Scientist: The target is a bacterial RNA polymerase sigma-70 region 2 domain-containing protein: MFESYNEIAQKYKKPALKYERSLISLAKKGKKSARDELLYYQIGFLLYRVKNILYPSVLKYYGEDILQECFDLALKKIDTYNLRYRDKKGNLKPVYFRSYIWKGITGVIVSSIKKRKEILFSELSDNYENTI

The starting nanobody, numbered sequentially along the chain, is: QVQLVESGGGLVQAGGSLRLSCAASGATFLIQQMTWFRQAPGKEREFVAAVEAFDGSTTYLPSVKGRFTISRDNAKNTVYLQMSSLKPEDTAVYYCGGTSKSDSTDPEDYDYWGQGTQVTVSS

A model of the two together, with the target as the first chain:
């Protein structure tokens, strides 16, 4: 199901924070190779989140679609990542991209569970009616 | 909602060992990093060790590196702190914290806390 993603996740493990932030900076400037490499570093993390949150049935039928929704959010979050973010004390606080997107990814997956359960229920009801 | 429960504290002589446990329950998928902090009387909470849920990577306070080992049992949703070569300055209440942030050592980044377990190292 996720075999090609697993290969990428093994190759693109957690980078040094400075390197990741350089990829973010280049991606904001439109460098596609930097955006792609940044996303590759997130694949293992996103797979973990999807597999850890989804029930087996939802994962089986919708896991790849939900993973794509997570990629879409991650891409949007590149533009909003603040390279000059400061904490409450006014100090620069560089953070890993996965920390920045964590809550958004949770929201995508949880919302997708509700949406997919409604669709799955509708499909089962239609099949039952058609069979009978 | 997440609940964290520490155990394993106690009195030990200098040079001795202790193993702390932190059991997590509830919506544990909300936690990216589990962390041990400690607080001695009259001091602020101090970062001790952290472990990431995703990849198991660990971070240590320099003064405990090589003496303390943090680990996680994903099946039990439990994090351990193996403390060895204990010193009187390790005496503190040890707290387990959970956060959605990677590599954070700032207690203000932590959303979930246990009640703490006392560790006392006598000379």

Colleague: Every structure and outcome here is a computed prediction, not a laboratory measurement.

Scientist: The binder's A53, in CDR2, grazes target Y48. What does A53N do to binding?

Colleague: Nothing notable; predicted binding holds steady, and the start remains the baseline. Asparagine also just brushes Y48, while binder F54 loses its packing against target R98. Position 53 seems peripheral enough to accept a modest polar group.

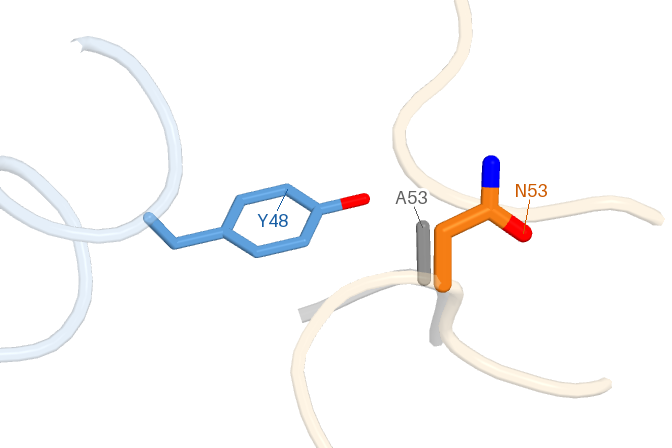
A53N beside target Y48, with the old side chain gray, the new one orange and target residues blue. The close-ups each come from a single predicted structure, whose polar contacts are dashed; the text goes by what most predictions agree on, which may be fewer bonds.

Scientist: Binder L30, in CDR1, makes a backbone hydrogen bond to target W102, and K101, in CDR3, sits near target K93. Does L30E+K101I raise, lower or preserve binding?

Colleague: It raises predicted binding and becomes the baseline. E30 keeps the backbone bond, and I101 packs against target S99. Removing a positive charge beside a target lysine plausibly relieves repulsion, though neither swap can take sole credit.

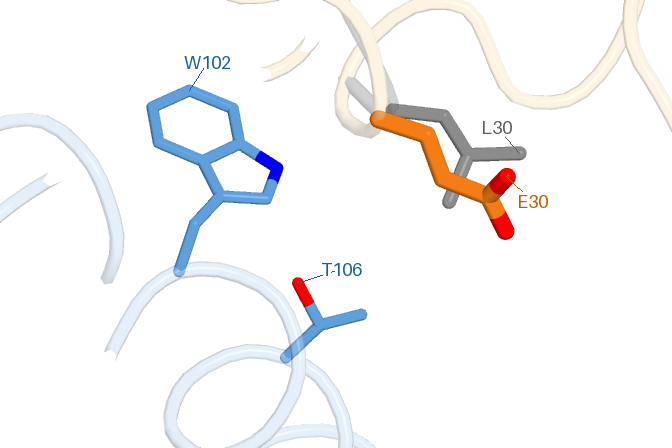
L30E with target W102 and T106.

Scientist: Binder A53 brushes target Y48, and I101 rests on target S99. Any binding benefit from A53S+I101L?

Colleague: No predicted benefit and no harm, so the baseline stays. S53 forms a backbone hydrogen bond to Y48, and L101 still rests on S99. Either branched hydrophobic side chain appears to serve at 101.

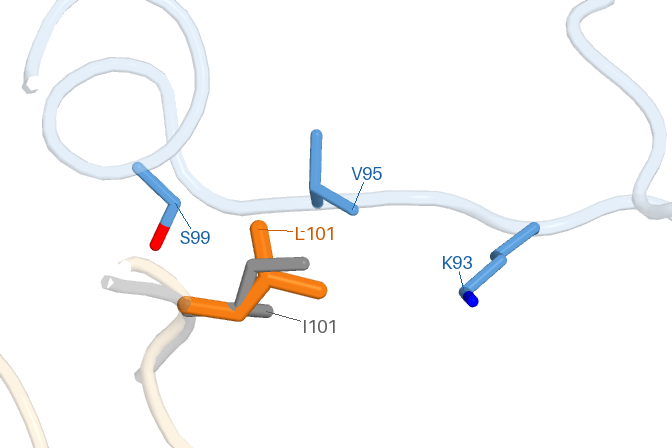
I101L with target K93, V95 and S99.

Scientist: Binder I31, in CDR1, skims target W102, while D103, in CDR3, forms a salt bridge with target K14. If we introduce I31T+D103T, should we expect improvement?

Colleague: No, expect a steep decline, so neither swap is kept. The variant has no reliable placement on the target. Threonine cannot supply the charge that pairs with K14, a plausible cause, but I31T may contribute too.

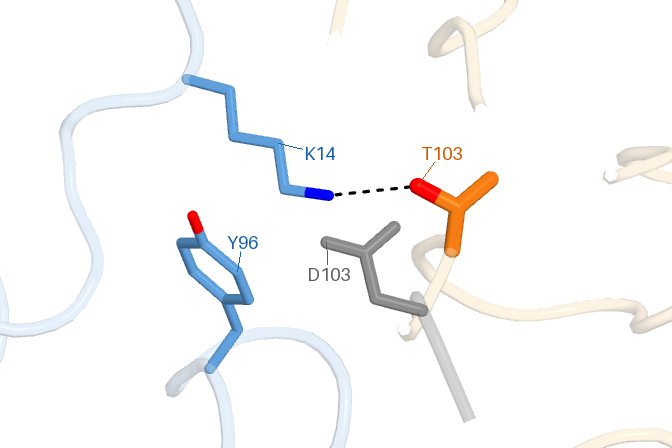
D103T with target K14 and Y96.

Scientist: Binder Q32, in CDR1, lies against target W102, and S102, in CDR3, makes a backbone hydrogen bond to target S99. Does Q32W+S102Y damage the interface?

Colleague: Yes, predicted binding suffers badly, and the baseline stands. No convincing bound arrangement emerges. Two large aromatic groups may overcrowd a place where both loops run close to the target, although either alone might be responsible.

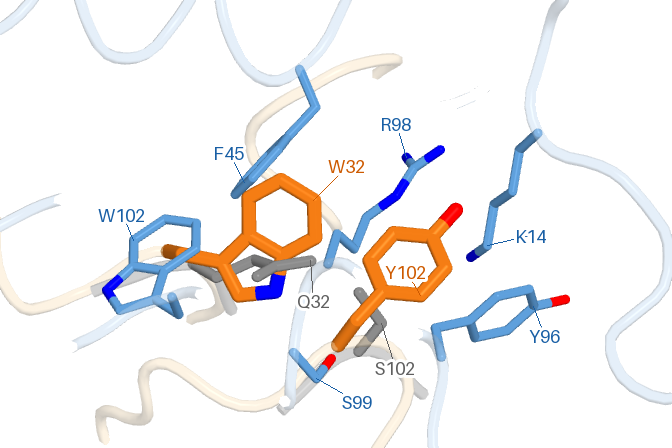
Q32W+S102Y laid onto the earlier design's pose, with target K14, F45, Y96, R98, S99 and W102.

Scientist: I need a binder at least as good as the baseline. Does S102A, at that same serine bonded to target S99, clear the bar?

Colleague: Yes, it is predicted to surpass it and becomes the baseline. Alanine keeps the backbone bond, and binder E52, in CDR2, gains a salt bridge with target R98. The hydroxyl looks dispensable, and a small nonpolar group may let the loops settle more favorably.

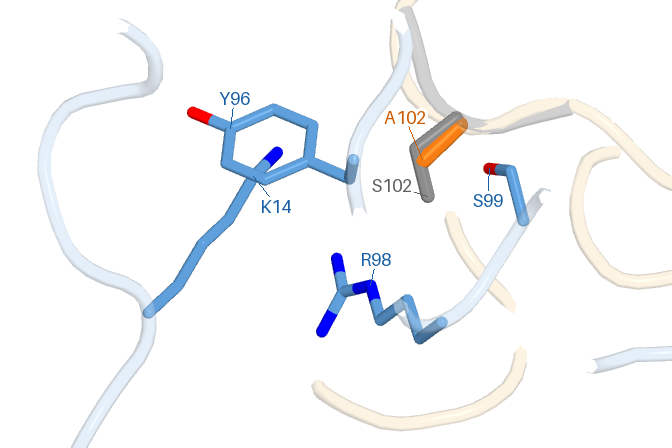
S102A with target K14, Y96, R98 and S99.

Scientist: Binder Q32 now hydrogen-bonds to target R98 and S99 as well as touching W102, and A102 holds the backbone bond to S99. What does Q32E+A102V do?

Colleague: It weakens predicted binding, so we keep the baseline. E32 only grazes target Y48 and W102, and binder E30 loses its backbone bond. V102 adds packing on target Y96 and R98, and binder D106 pairs with target K93, but these gains don't compensate. The new charge or the branched valine may shift the loops.

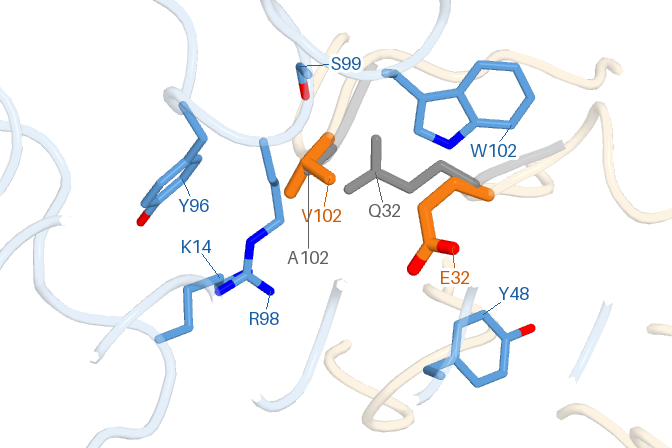
Q32E+A102V with target K14, Y48, Y96, R98, S99 and W102.

Scientist: Binder F29, in CDR1, packs against target I53 and T106, with a backbone hydrogen bond to R49. Binder I31 skims target W102. Does F29K+I31R raise, lower or preserve binding?

Colleague: It lowers predicted binding sharply and is dropped. The model finds no dependable pose. Two positive charges replace hydrophobic groups near target R49, so lost packing and repulsion are both plausible.

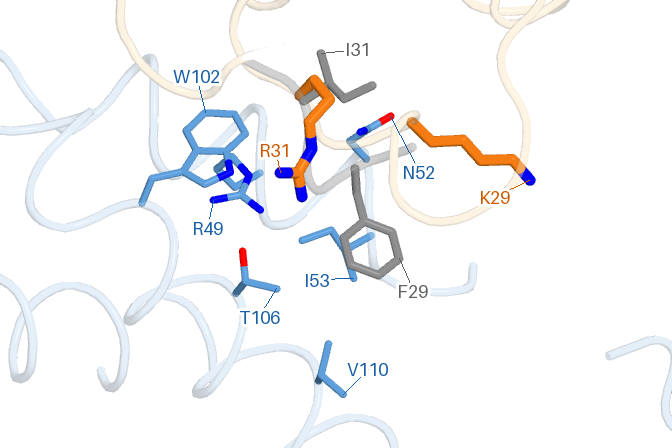
F29K+I31R laid onto the earlier design's pose, with target R49, N52, I53, W102, T106 and V110.

Scientist: Binder A53 now packs against target Y48, and D103 pairs with target K14. Any benefit from A53R+D103F?

Colleague: None. The pair is a major predicted liability and isn't kept. R53 hardly reaches Y48, while F103 lies against target K14 and Y96 without a salt bridge. Both designs that remove D103 fare poorly, suggesting its charge matters, though each carries a second swap.

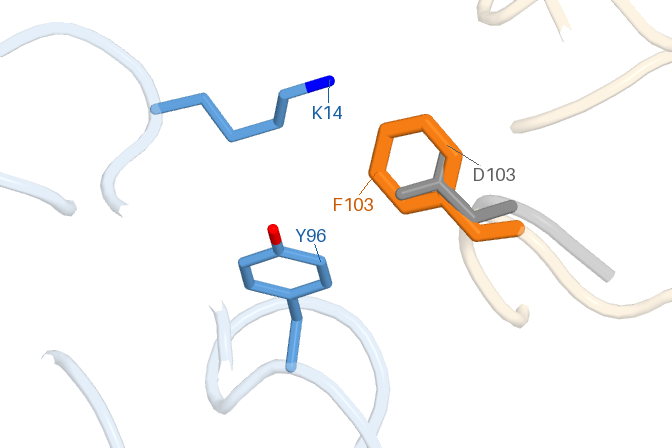
D103F with target K14 and Y96.

Scientist: Binder D55, in CDR2, lightly contacts target K14 and R98, and D109, in CDR3, forms a salt bridge with target K93. Should we expect D55E+D109S to improve things?

Colleague: No, expect a decline; the baseline stays. E55 forms a salt bridge with R98, and binder S100 touches target K103. But S109 makes no lasting contact, and binder E52 loses salt bridges to both K14 and R98. The longer glutamate may compete with E52, while serine gives up the K93 pairing.

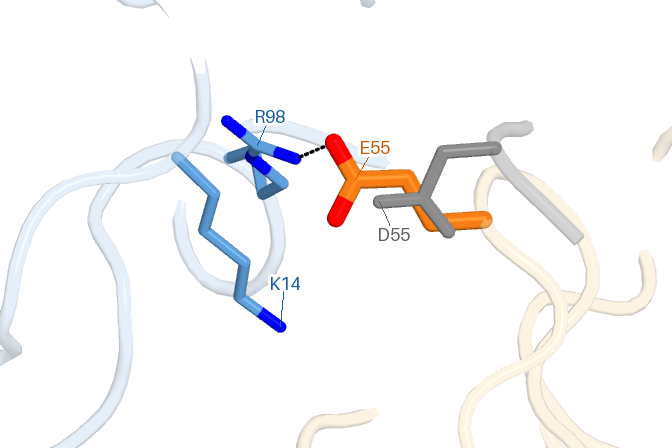
D55E with target K14 and R98.

Scientist: Binder F54, in CDR2, sits against target G44, F45 and Y48, and Q32 contacts target R98, S99 and W102. Does Q32G+F54G damage the interface?

Colleague: Yes, predicted binding suffers severely, and the pair is discarded. Both glycines make only glancing contact. Binder F29 loses target T106 and E30 loses its backbone bond, while binder D55 and S57 pick up contacts around target K13 and K14. Removing the phenyl ring probably leaves a hydrophobic patch uncovered, though this design can't separate the swaps.

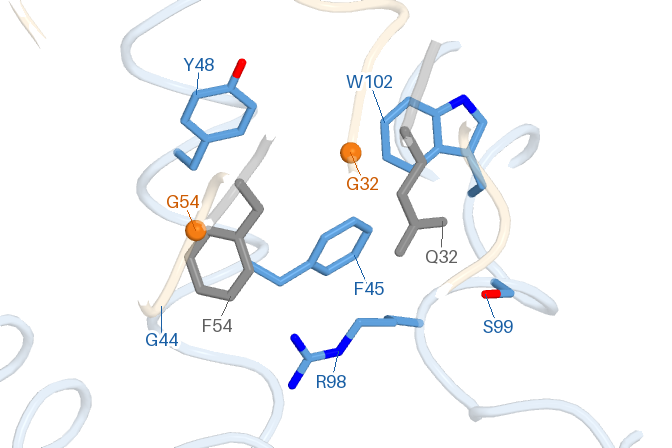
Q32G+F54G with target G44, F45, Y48, R98, S99 and W102.

Scientist: Starting from those same Q32 and F54 contacts, does Q32W+F54I at least match the baseline?

Colleague: No, it falls far short in the prediction, with no trustworthy pose, so the baseline holds. Isoleucine is hydrophobic but may not replace a flat ring against target F45 and Y48. Tryptophan at 32 could also be too bulky, as both designs containing it do badly.

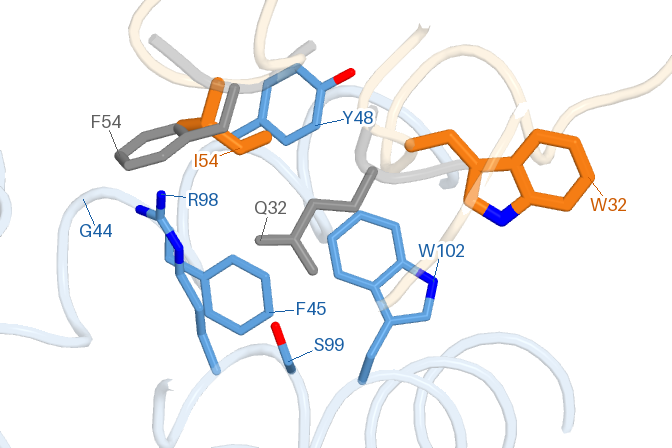
Q32W+F54I laid onto the earlier design's pose, with target G44, F45, Y48, R98, S99 and W102.

Scientist: Binder F29 covers target I53 and T106, and Q32 bonds to target R98 and S99. What does F29L+Q32M do?

Colleague: It greatly weakens predicted binding and isn't carried forward. There is no settled pose to inspect. Leucine may cover the patch less fully than phenylalanine, or methionine may fit poorly at 32. Keeping position 29 hydrophobic doesn't protect this pair.

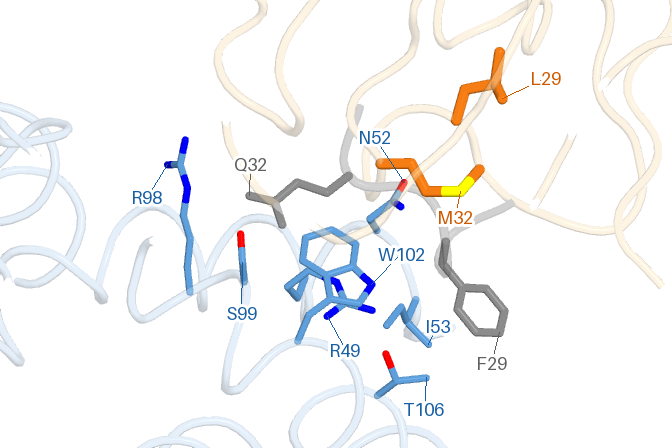
F29L+Q32M laid onto the earlier design's pose, with target R49, N52, I53, R98, S99, W102 and T106.

Scientist: Consider A53N+A102S, where the binder's alanines contact target Y48 and S99, respectively. Does it raise, lower or preserve binding?

Colleague: It lowers predicted binding, so both alanines stay. N53 just brushes Y48, and S102 keeps the backbone bond. Binder D106 pairs with target K93 but also approaches the like-charged target D87. Since A53N was neutral earlier and S102A helped, restoring serine is the likelier cause.

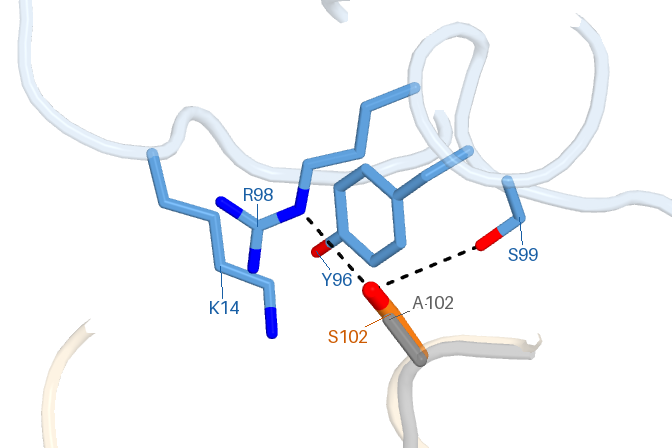
A102S with target K14, Y96, R98 and S99.

Scientist: Binder S100, in CDR3, rests on target W102, and D109 pairs with target K93. Any benefit from S100I+D109F?

Colleague: None; predicted binding drops steeply, and the baseline remains. The variant can't be placed with confidence. Isoleucine may crowd W102, and phenylalanine cannot form the salt bridge. Both designs lacking D109 decline, though neither isolates that loss.

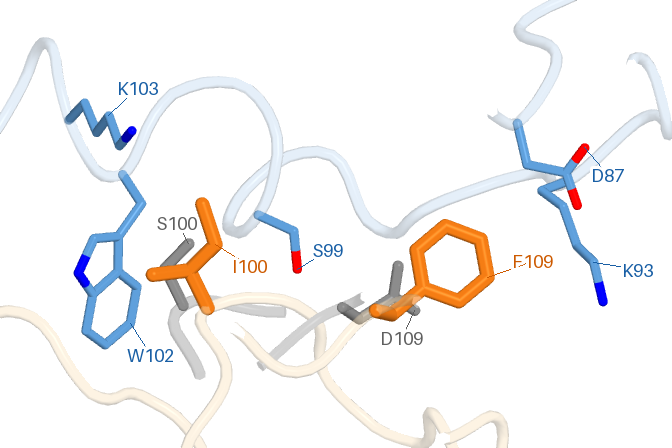
S100I+D109F laid onto the earlier design's pose, with target D87, K93, S99, W102 and K103.

Scientist: Binder M34, in CDR1, has no consistent target contact, and A53 lies against target Y48. Should we expect improvement from M34V+A53S?

Colleague: No, expect no meaningful change, so the baseline stays. V34 remains off the interface, S53 grazes Y48, and binder D106 gains a salt bridge with target K93. That bridge also appears in designs that decline, so it is a poor guide by itself.

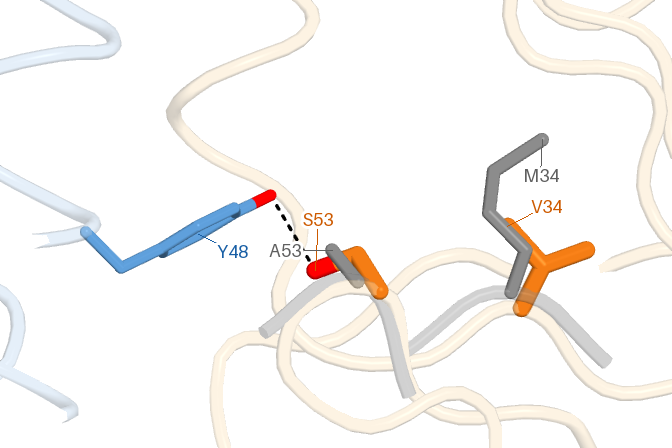
M34V+A53S with target Y48.

Scientist: Binder Q32 bonds to target R98 and S99 and touches W102, while T58, in CDR2, makes no steady contact. Does Q32G+T58I damage the interface?

Colleague: No, it is predicted to benefit binding and becomes the baseline. G32 only skims W102, I58 stays off the target, binder E30 loses its backbone bond, and binder D106 pairs with target K93. These contacts don't explain the gain. Glycine might ease crowding, or isoleucine might support CDR2. The result does point to F54G as the main problem in Q32G+F54G.

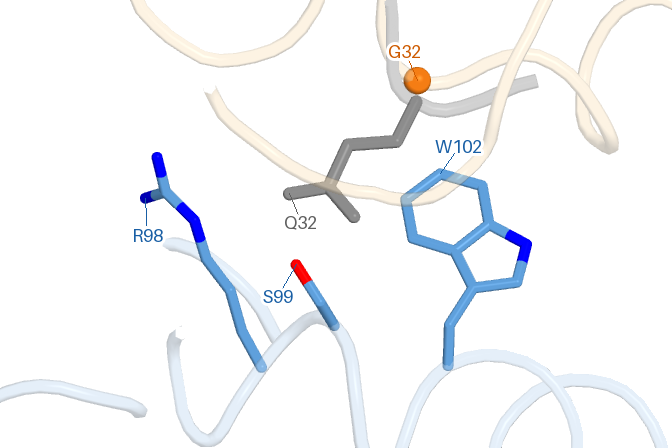
Q32G with target R98, S99 and W102.

Scientist: Binder S100 still rests on target W102. Does S100D give a binder at least as good as the baseline?

Colleague: Yes, it roughly matches it in the prediction, but doesn't replace it. D100 keeps the W102 contact and adds a salt bridge with target K103, while binder I101 loses its packing on target S99. The gain and loss may cancel.

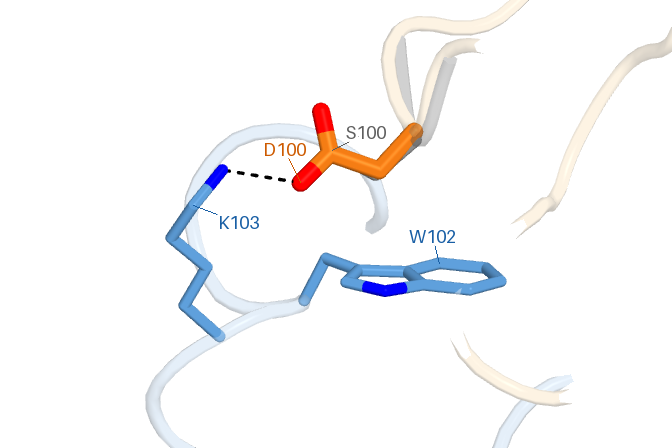
S100D with target W102 and K103.

Scientist: Which design is best overall?

Colleague: The one carrying L30E+Q32G+T58I+K101I+S102A. It is predicted to bind far better than the start, with moderate confidence in the modelled interface: QVQLVESGGGLVQAGGSLRLSCAASGATFEIGQMTWFRQAPGKEREFVAAVEAFDGSITYLPSVKGRFTISRDNAKNTVYLQMSSLKPEDTAVYYCGGTSIADSTDPEDYDYWGQGTQVTVSS

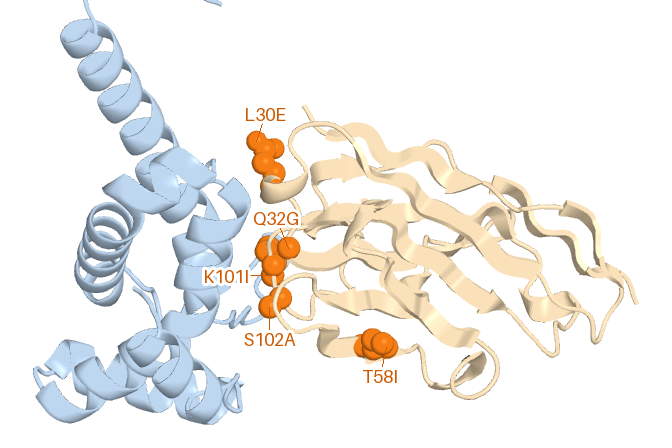
The final complex, with the target pale blue, the binder pale orange and side chains that differ from the start as orange spheres.

Scientist: What does this target want from a binder?

Colleague: The predictions favor aromatic packing on its helices, with binder F29 against target I53 and binder F54 against target G44, F45, Y48 and R98. They also favor acidic groups facing its positive charges: binder E52 and D55 at target R98, D103 at target K14, and D109 and D106 at target K93.

Near target S99, they prefer a hydrophobic residue at binder position 101 and alanine at 102, whose backbone makes the hydrogen bond. Glycine suits binder position 32, at least alongside I58. Serine or aspartate serves at 100, and 53 tolerates alanine, serine or asparagine.

They argue against replacing either phenylalanine, removing D103 or D109, adding bulk at 32 or 102, and placing positive charges near the target's lysines and arginines. Most of those warnings come from paired swaps, so they are less certain than the predicted preference for alanine over serine at 102.